How does a binder grip a surface where greasy side chains sit beside histidines and charges of both signs? It has to cover the nonpolar patches while supplying partners for the polar groups it takes away from water. That is the problem posed by this site on a putative phosphohistidine phosphatase, SixA, from Desulfovibrionaceae.

The target sequence: MLIHLMQHGACLPKEVNPNQPLSPVGREQVEKSARAAAILGLRFQLVAASSKVRSIQTAEIMAGQTGYPVERIVVTDAVKAMAPTAETINFIREYEGLDSILITGHLPSLALLASAILSPGRHVEVRVENGGLMQLGLEPGKSAGTLNWALTPTQLTVLAGS

The starting binder, a nanobody: EVQLVESGGGLVQAGGSLRLSCAASGFTISNYAITWYRQAPGKEREWVAAIDGEGDGEYADSVKGRFTISRDNSKNTVYLQMNSLKPEDTAVYYCNVQFVYTLDEPYGYWGQGTQVTVSS

Predicted complex (target, then binder):
């Protein structure tokens, strides 16, 4: 199974809007990242987001550009910022029959999840940025997954402008 | 080597303020949660506040509205601003980072702590 991890785009400060939706800059970056995903030919059988507005908005933009029905976005606490890594892995296992999934999530949970998949039992520092995109491979019955690629927001912007 | 070093503790009158610092080395704080705990003599270690990897703070009910957690990524440091201090805030304050969380055993690093004493 291909697992795509994306930190939500940059959001407004709480002082400006307590719901912290995507900022104009954050929305623009996620739009470029989603265009890059479409250019790469990415398709998802599941798109999951946390209950945070910024996470849902990021998932909606990614879904719209990759042909995923927005009404089918799954909202779950399993991908919130402080989600225990085991809870996130259990959520992913519920969908092991699928070929490709996307999670629009938060820190630290995305970085800890990537570390747990790539290096079970030994922490590795994984850099995750707002609007970046990472693809992991995890097969049923395997003790560890693979890193297929990781693209920064800057690299995704370059791809989108090609 | 991962290390956390607390500073900024001291003696203060009730109603006063202190700012604690948690300086991190051996890792980059911008992707991790940093948590403040405190322990008074003869009591169990108590969760006080946490800042997630995205800069959102959470607080225990006993400190909400008086304490503010923040970070400065350029200094690799987390702060705890403590206002309107009360004698019951007297404790050793520790910061903590966790890299792997399991239901059985959390793995993480602790600082040595900094003493806060609030006199009436």
């Amino acid at each position: 199974m291909l697992i795509h991890l994306m930190q939500h785009g940059a959001c407004l400060p709480k002082e400006v809007n307590p719901n912290q939706p995507l900022s104009p800059v954050g929305r623009e970056q996620v739009e470029k990242s989603a265009r890059a995903a479409a250019i790469l030919g990415l398709r998802f059988q599941l798109v999951a987001a946390s209950s945070k507005v910024r996470s849902i908005q990021t998932a909606e933009i990614m879904a719209g550009q990759t042909g995923y029905p927005v009404e089918r976005i799954v909202v779950t606490d399993a991908v919130k910022a402080m989600a225990p890594t085991a809870e996130t892995i259990n959520f992913i296992r519920e969908y092991e029959g699928l070929d490709s999934i996307l999670i629009t999530g938060h820190l630290p949970s995305l970085a800890l999840l990537a570390s747990a998949i790539l290096s079970p039992g030994r922490h590795v520092e994984v850099r995750v940025e707002n609007g970046g995109l990472m693809q992991l491979g995890l097969e049923p019955g395997k003790s560890a997954g693979t890193l297929n690629w990781a693209l920064t927001p800057t690299q995704l912007t370059v791809l989108a402008g090609s | 080597e991962v290390q956390l070093v607390e500073s900024g503790g001291g003696l203060v009158q009730a109603g006063g303020s202190l700012r604690l610092s948690c300086a991190a080395s051996g890792f980059t704080i911008s992707n991790y949660a940093i948590t403040w705990y405190r322990q008074a003599p003869g009591k169990e270690r108590e969760w006080v506040a946490a800042i997630d990897g995205e800069g959102d703070g959470e607080y225990a009910d006993s400190v909400k509205g008086r304490f503010t957690i923040s970070r400065d990524n350029s200094k690799n440091t987390v702060y705890l601003q403590m206002n309107s201090l009360k004698p019951e805030d007297t404790a050793v304050y520790y910061c903590n980072v966790q890299f792997v969380y399991t239901l059985d055993e959390p793995y993480g690093y602790w600082g040595q702590g900094t003493q806060v004493t609030v006199s009436s």

Every structure and binding outcome here is a computed prediction, and none has been measured. Residues are numbered sequentially along each chain, not by an antibody scheme. Mutations are always in the binder, whose recognition loops are CDR1, CDR2 and CDR3. Each mutant is made from the running best, initially the starting binder, and compared with it.

## Rings in CDR1 and CDR2

Which way do T28H and D52W shift predicted affinity? Sharply downward. In CDR1, T28 hydrogen-bonds to the target's E125, while D52 in CDR2 rests against the target's A81 and M82. The mutant has no reliable placement, so its contacts are unknown. Histidine may not reproduce threonine's bonding geometry, and tryptophan may be too bulky.

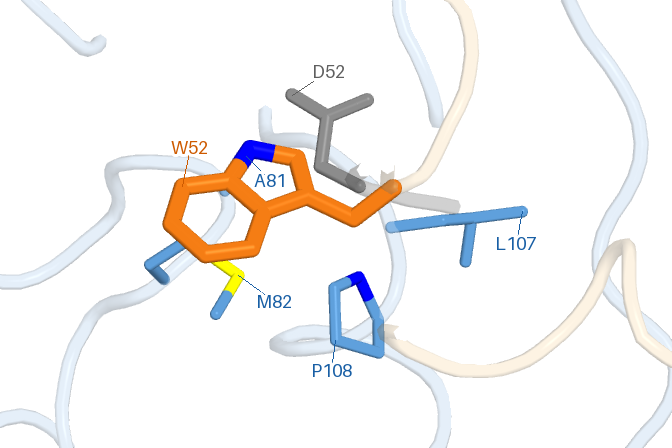
D52W overlaid on the earlier pose near target A81 and M82, with the old side chain gray, the new one orange and target residues blue. These views use one predicted model apiece and draw its polar contacts as dashes; the discussion ignores those that don't recur across predictions.

## The aromatics of CDR1

Do F27L and Y32W improve binding? No, predicted affinity drops. F27 only grazes the target's E125, but Y32 lies against target L112, H123 and E125 and hydrogen-bonds to H123. Tryptophan is larger and lacks the hydroxyl, which could explain why no convincing complex emerges. F27L might also disturb the loop.

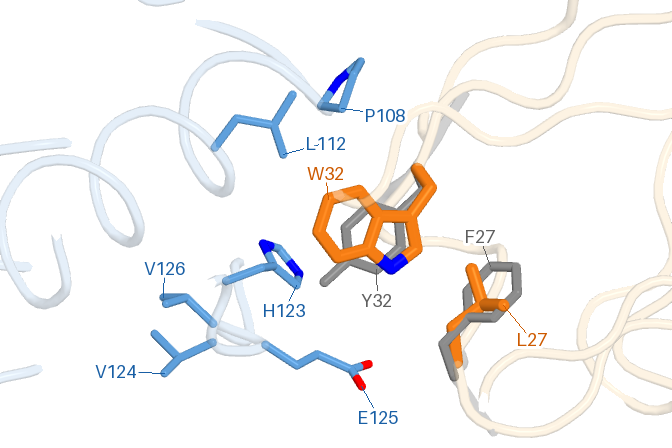
Y32W and F27L overlaid on the earlier pose, with target L112, H123 and E125.

## Changes across two loops

Would S30R, Y32F, A33V and D52E be a step backward? Yes, modelled binding worsens greatly. S30 brushes the target's L107, and A33 fits against target M82 and P108. Phenylalanine removes the hydroxyl at 32, while the other mutations all add bulk. Without a trustworthy pose, these effects cannot be separated.

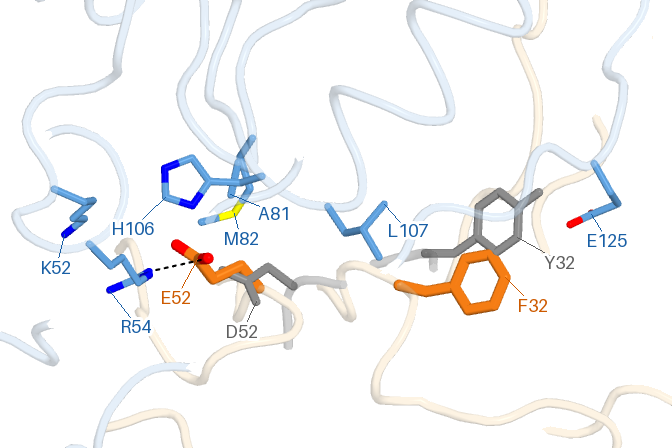
Y32F and D52E, with target A81, M82, L107 and E125.

## Positive charge in CDR1

Where do N31K and Y32R send predicted affinity? Far downward. N31 touches the target's L107 and hydrogen-bonds to the backbone of target V126. Positive charges might seem suited to the target's nearby E125, but the mutant finds no dependable pose. Long, flexible side chains may be poor substitutes for a compact amide and a flat ring.

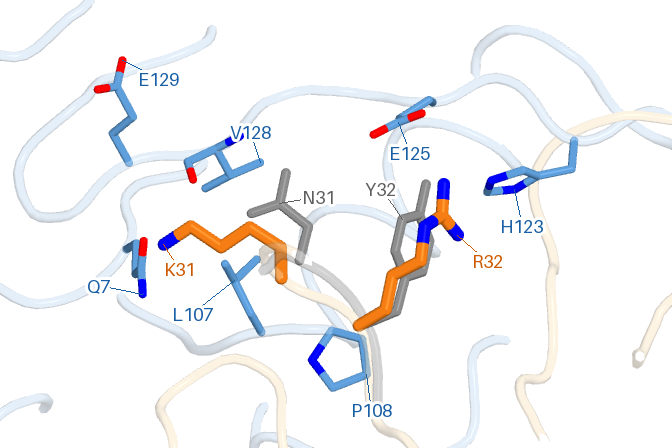
Y32R and N31K overlaid on the earlier pose, with target L107, H123 and E125.

## Moving an aspartate

Does the binder gain from D52L and Q98D? No, computed affinity falls steeply, and the binding position becomes uncertain. Leucine looks a natural partner for the target's A81 and M82, but the small, polar D52 may help shape CDR2. Meanwhile, Q98D puts a charge on a CDR3 residue that grazes the target's nonpolar L112. Either could be costly.

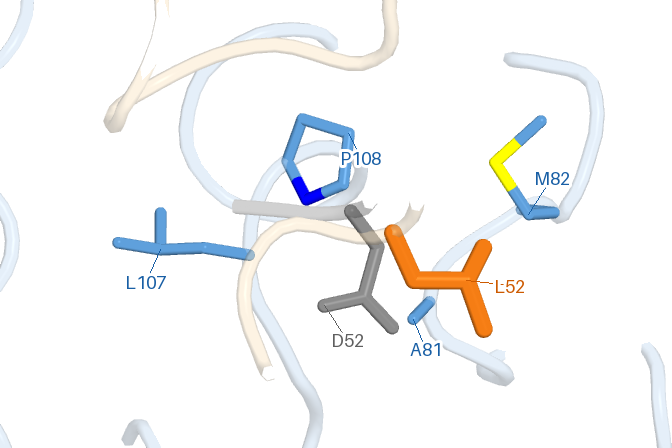
D52L, with target A81, M82, L107 and P108.

## Glycine and isoleucine in CDR1

Are S30G and N31I a setback? No, they are a large predicted step forward, and both enter the running best. G30 skims the target's L107 just as serine did. I31 gives up asparagine's contacts with target L107 and V126 and settles against target E125. Nonpolar packing, perhaps helped by glycine's backbone freedom, may outweigh the lost hydrogen bond, though neither mutation is tested alone.

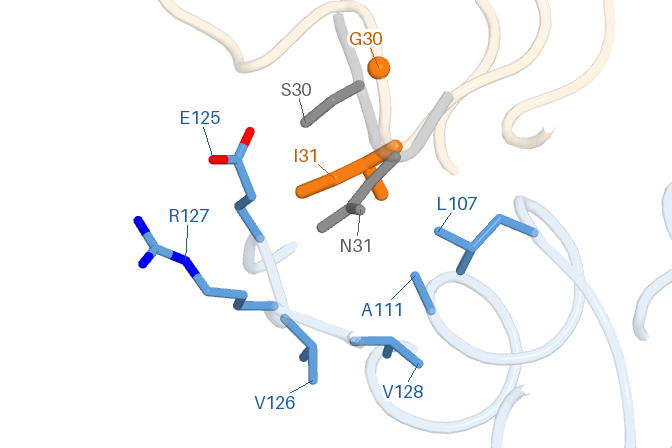
N31I and S30G, with target L107, E125 and V126.

## An amide and an indole

In which direction do E54Q and Y107W move predicted affinity? Steeply down. The binder's E54, in CDR2, hydrogen-bonds to target Q7, H8, H106 and the L107 backbone, and forms a salt bridge with the target's R54. Glutamine keeps the shape but removes the charge. Since the binder's Y107 has no lasting target contact, E54Q is the likelier reason that no credible pose remains.

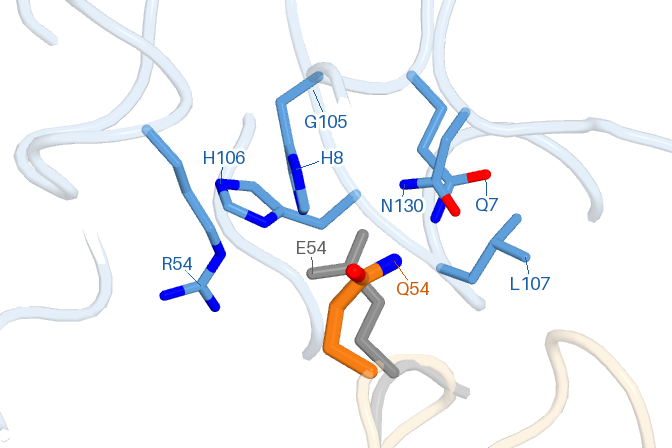
E54Q overlaid on the earlier pose, with target Q7, H8, R54 and H106.

## Changes in all three loops

Can I31V, D56W, Y101R and Y107W improve affinity? No, the prediction is much worse, with no reliable complex. Valine shortens the side chain against target E125, and D56W removes salt bridges to target K14 and R54. In CDR3, arginine replaces a ring that now lies on target T85, A86, I89 and A116, a largely nonpolar helical patch. Any of these, or Y107W, could contribute.

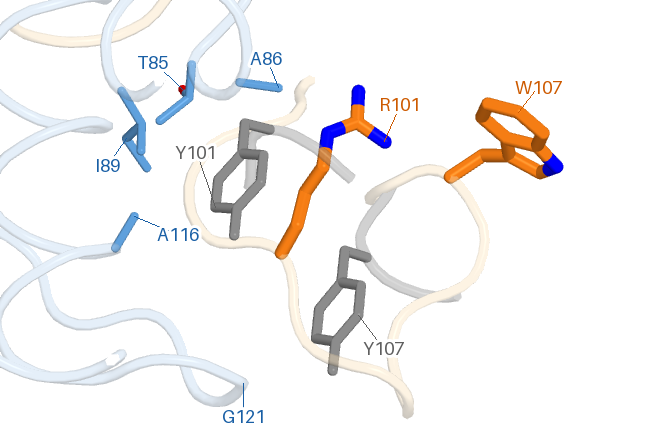
Y101R and Y107W overlaid on the earlier pose, with target T85, A86, I89 and A116.

## Replacing two tyrosines

Would Y32S and Y101H set the binder back? Yes, predicted binding is far weaker, and the pose shifts. S32 loses tyrosine's contacts with target L112, H123 and E125 and merely brushes target P108. H101 leaves the helical patch for a backbone hydrogen bond with target G121, while the binder's V100 and L103 pick up target T85 and I89. These gains apparently cannot repay the loss of the tyrosines.

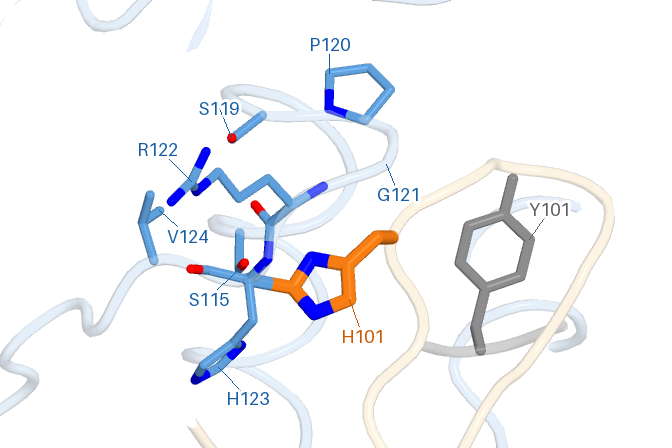
Y101H, with the old binder overlaid on the new pose, near target P120, G121 and R122.

## A pair of leucines

What do Y32L and D52L do to predicted affinity? They lower it greatly, leaving the pose unresolved. Leucine at 32 could offer the target's L112 a greasy surface, but its side chain cannot hydrogen-bond to target H123. D52L again alters the residue against target A81 and M82. Nonpolar character alone seems insufficient here.

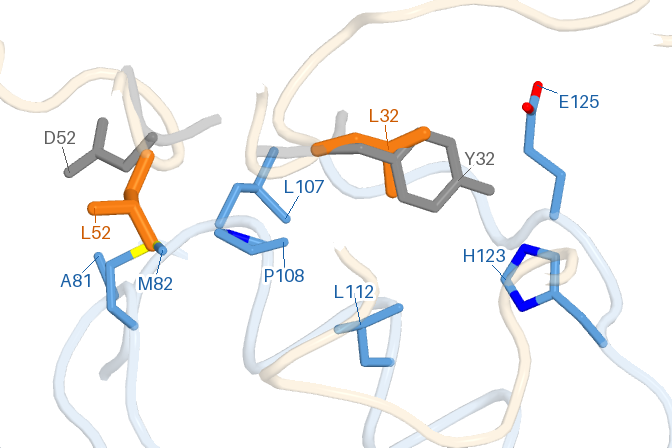
Y32L and D52L overlaid on the earlier pose, with target A81, M82, L112 and H123.

## Proline and aspartate in CDR3

Do Y101P and T102D strengthen binding? Yes, predicted affinity improves, and both join the running best. P101 trades the helical patch for packing and a backbone hydrogen bond with target G121. Position 102 has no persistent contact before or after. H101 made the same bond in a losing mutant, so the bond alone guarantees nothing. Here Y32 is retained, and proline may also stiffen the loop usefully.

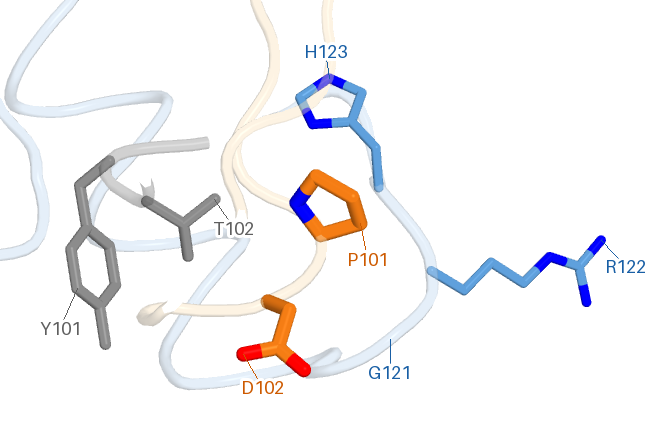
Y101P and T102D, with the old binder overlaid on the new pose, near target G121, R122 and H123.

## Enlarging two small residues

Are A33M and G57D a step backward? Yes, modelled binding worsens. D57 forms a salt bridge with target K14, which glycine only grazed. However, M33 keeps just target M82 and loses target P108. The binder's D52 also leaves target A81 and M82, and its G53 loses a backbone hydrogen bond to target L107. The larger side chains plausibly push CDR2 out of place.

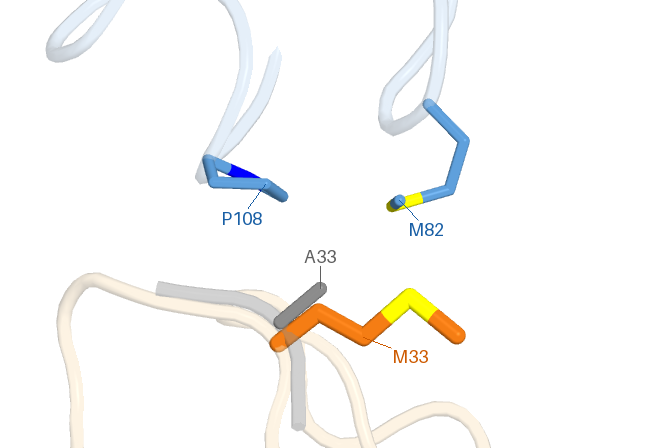
A33M, with target M82 and P108.

## A leucine and a longer acid

Which way does computed affinity go with Y32L and D56E? Far down, with no dependable placement. Glutamate preserves the charge that D56 offers the target's R54, though with a longer reach. Leucine again removes the ring and hydroxyl facing target H123. Its recurrence in poor mutants makes Y32L suspect, without clearing D56E.

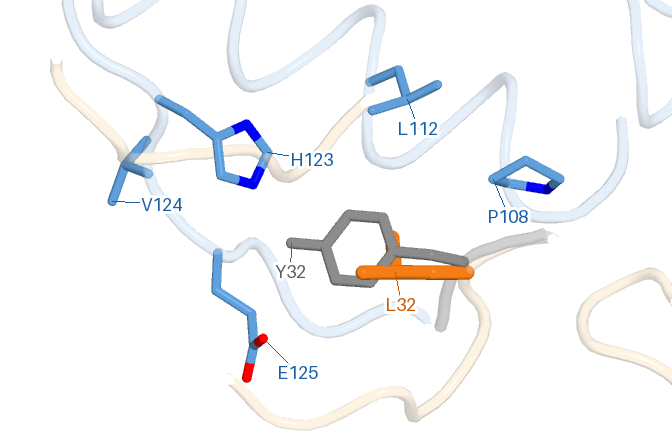
Y32L overlaid on the earlier pose, with target L112, H123 and E125.

## A leucine and a more polar CDR3

Do I34L, V100T, Y107E and G108N help? Yes, affinity is predicted to rise, and all four pass into the running best. V100 packed against target T85 and L112. The similarly shaped T100 lets go of L112 but adds a hydrogen bond to T85. The binder's E107 now grazes target H123, while L34 and N108 make no lasting contact. The binder's P101 also gains target H123, and its L103 gains target A86. The new hydrogen bond is an appealing explanation, but credit belongs to the group.

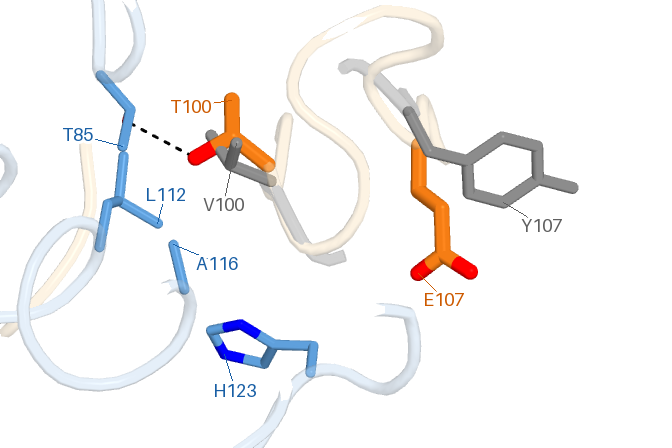
V100T and Y107E, with target T85, L112 and H123.

## Aspartate and alanine

Would T28D and D56A cost the binder ground? Yes, a great deal in the prediction. D28 loses threonine's hydrogen bonds to target E125, plausibly because the two acids repel. A56 cannot form the salt bridge with target R54. The pose shifts, and the binder's T100 no longer packs against target T85.

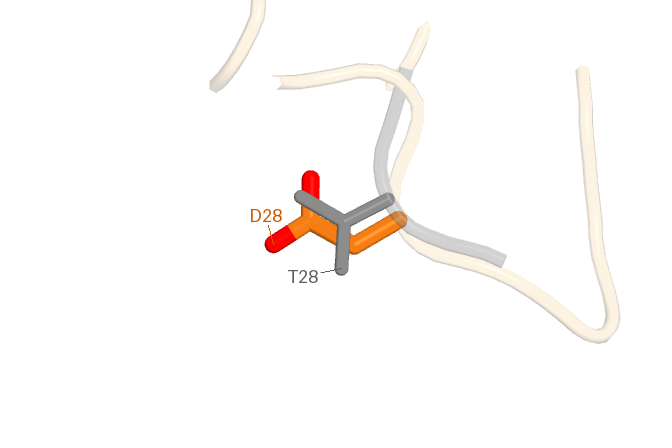
T28D, with the old binder overlaid on the new pose and no target residue close enough to draw.

## An acid and a base

How do Y32D and E54R shift predicted affinity? Strongly downward, and no credible pose survives. Y32, which now hydrogen-bonds to both target H123 and E125, becomes an acid beside that glutamate. The binder's E54 becomes a positive residue where it faced the target's R54. Both mutations probably replace attraction with repulsion.

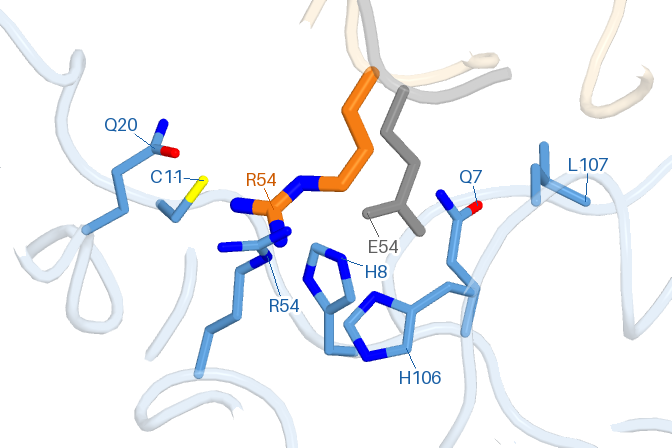
E54R overlaid on the earlier pose, with target H8, R54 and H106.

## Lysine and alanine

Is binding improved by Y32K and P101A? No, expected affinity drops sharply. Lysine could pair with target E125 but lacks tyrosine's flat packing surface. Alanine removes the ring that lies along target G121, R122 and H123, and may loosen CDR3. With no reliable structure, both explanations remain inferences.

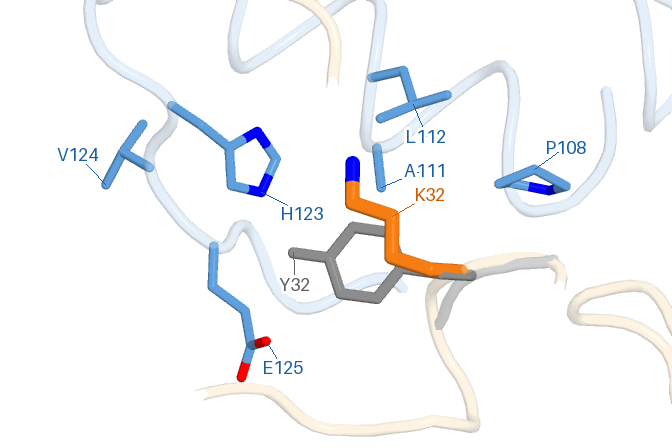
Y32K overlaid on the earlier pose, with target L112, H123 and E125.

## What this target wants

The overall best carries S30G, N31I, I34L, V100T, Y101P, T102D, Y107E and G108N. It is predicted to bind far better than the starting nanobody, and its interface is modelled with confidence.

Its sequence: EVQLVESGGGLVQAGGSLRLSCAASGFTIGIYALTWYRQAPGKEREWVAAIDGEGDGEYADSVKGRFTISRDNSKNTVYLQMNSLKPEDTAVYYCNVQFTPDLDEPENYWGQGTQVTVSS

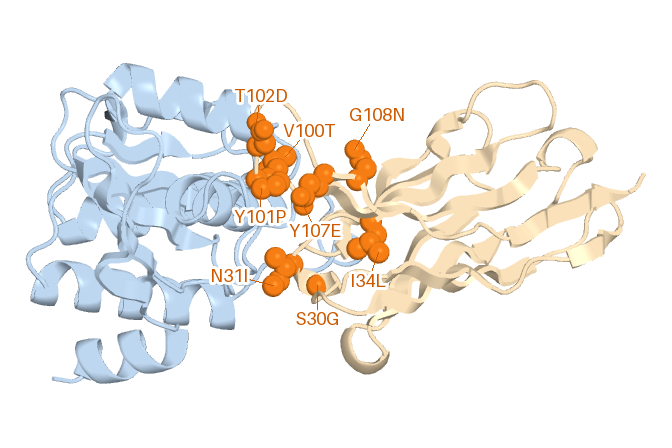
The whole final complex, with the target pale blue, the binder pale orange and side chains that differ from the start as orange spheres.

In CDR1, the predictions favor T28 as a neutral hydrogen-bond partner for target E125, I31 packed against the same residue alongside a flexible G30, and a small A33 against target M82 and P108. Tyrosine at 32 supplies both a ring and a hydroxyl to the target's L112, H123 and E125 patch. Every mutant replacing it fares worse, although each carries other mutations too.

In CDR2, they favor a compact D52 against target A81 and M82, the G53 backbone bonded to target L107, and acids at 54 and 56 facing target R54, with E54 also engaging target Q7, H8 and H106. In CDR3, they favor F99 against target H123, a hydroxyl at 100 for target T85, proline at 101 along target G121 to H123, and a nonpolar L103 on target T85, A86 and I89.

The predictions argue against extra bulk at binder positions 33 and 52, acids at 28 or 32 beside target E125, and removing the negative charges near target R54. They also suggest that a new salt bridge is a poor bargain when neighboring packing and backbone bonds are lost with it.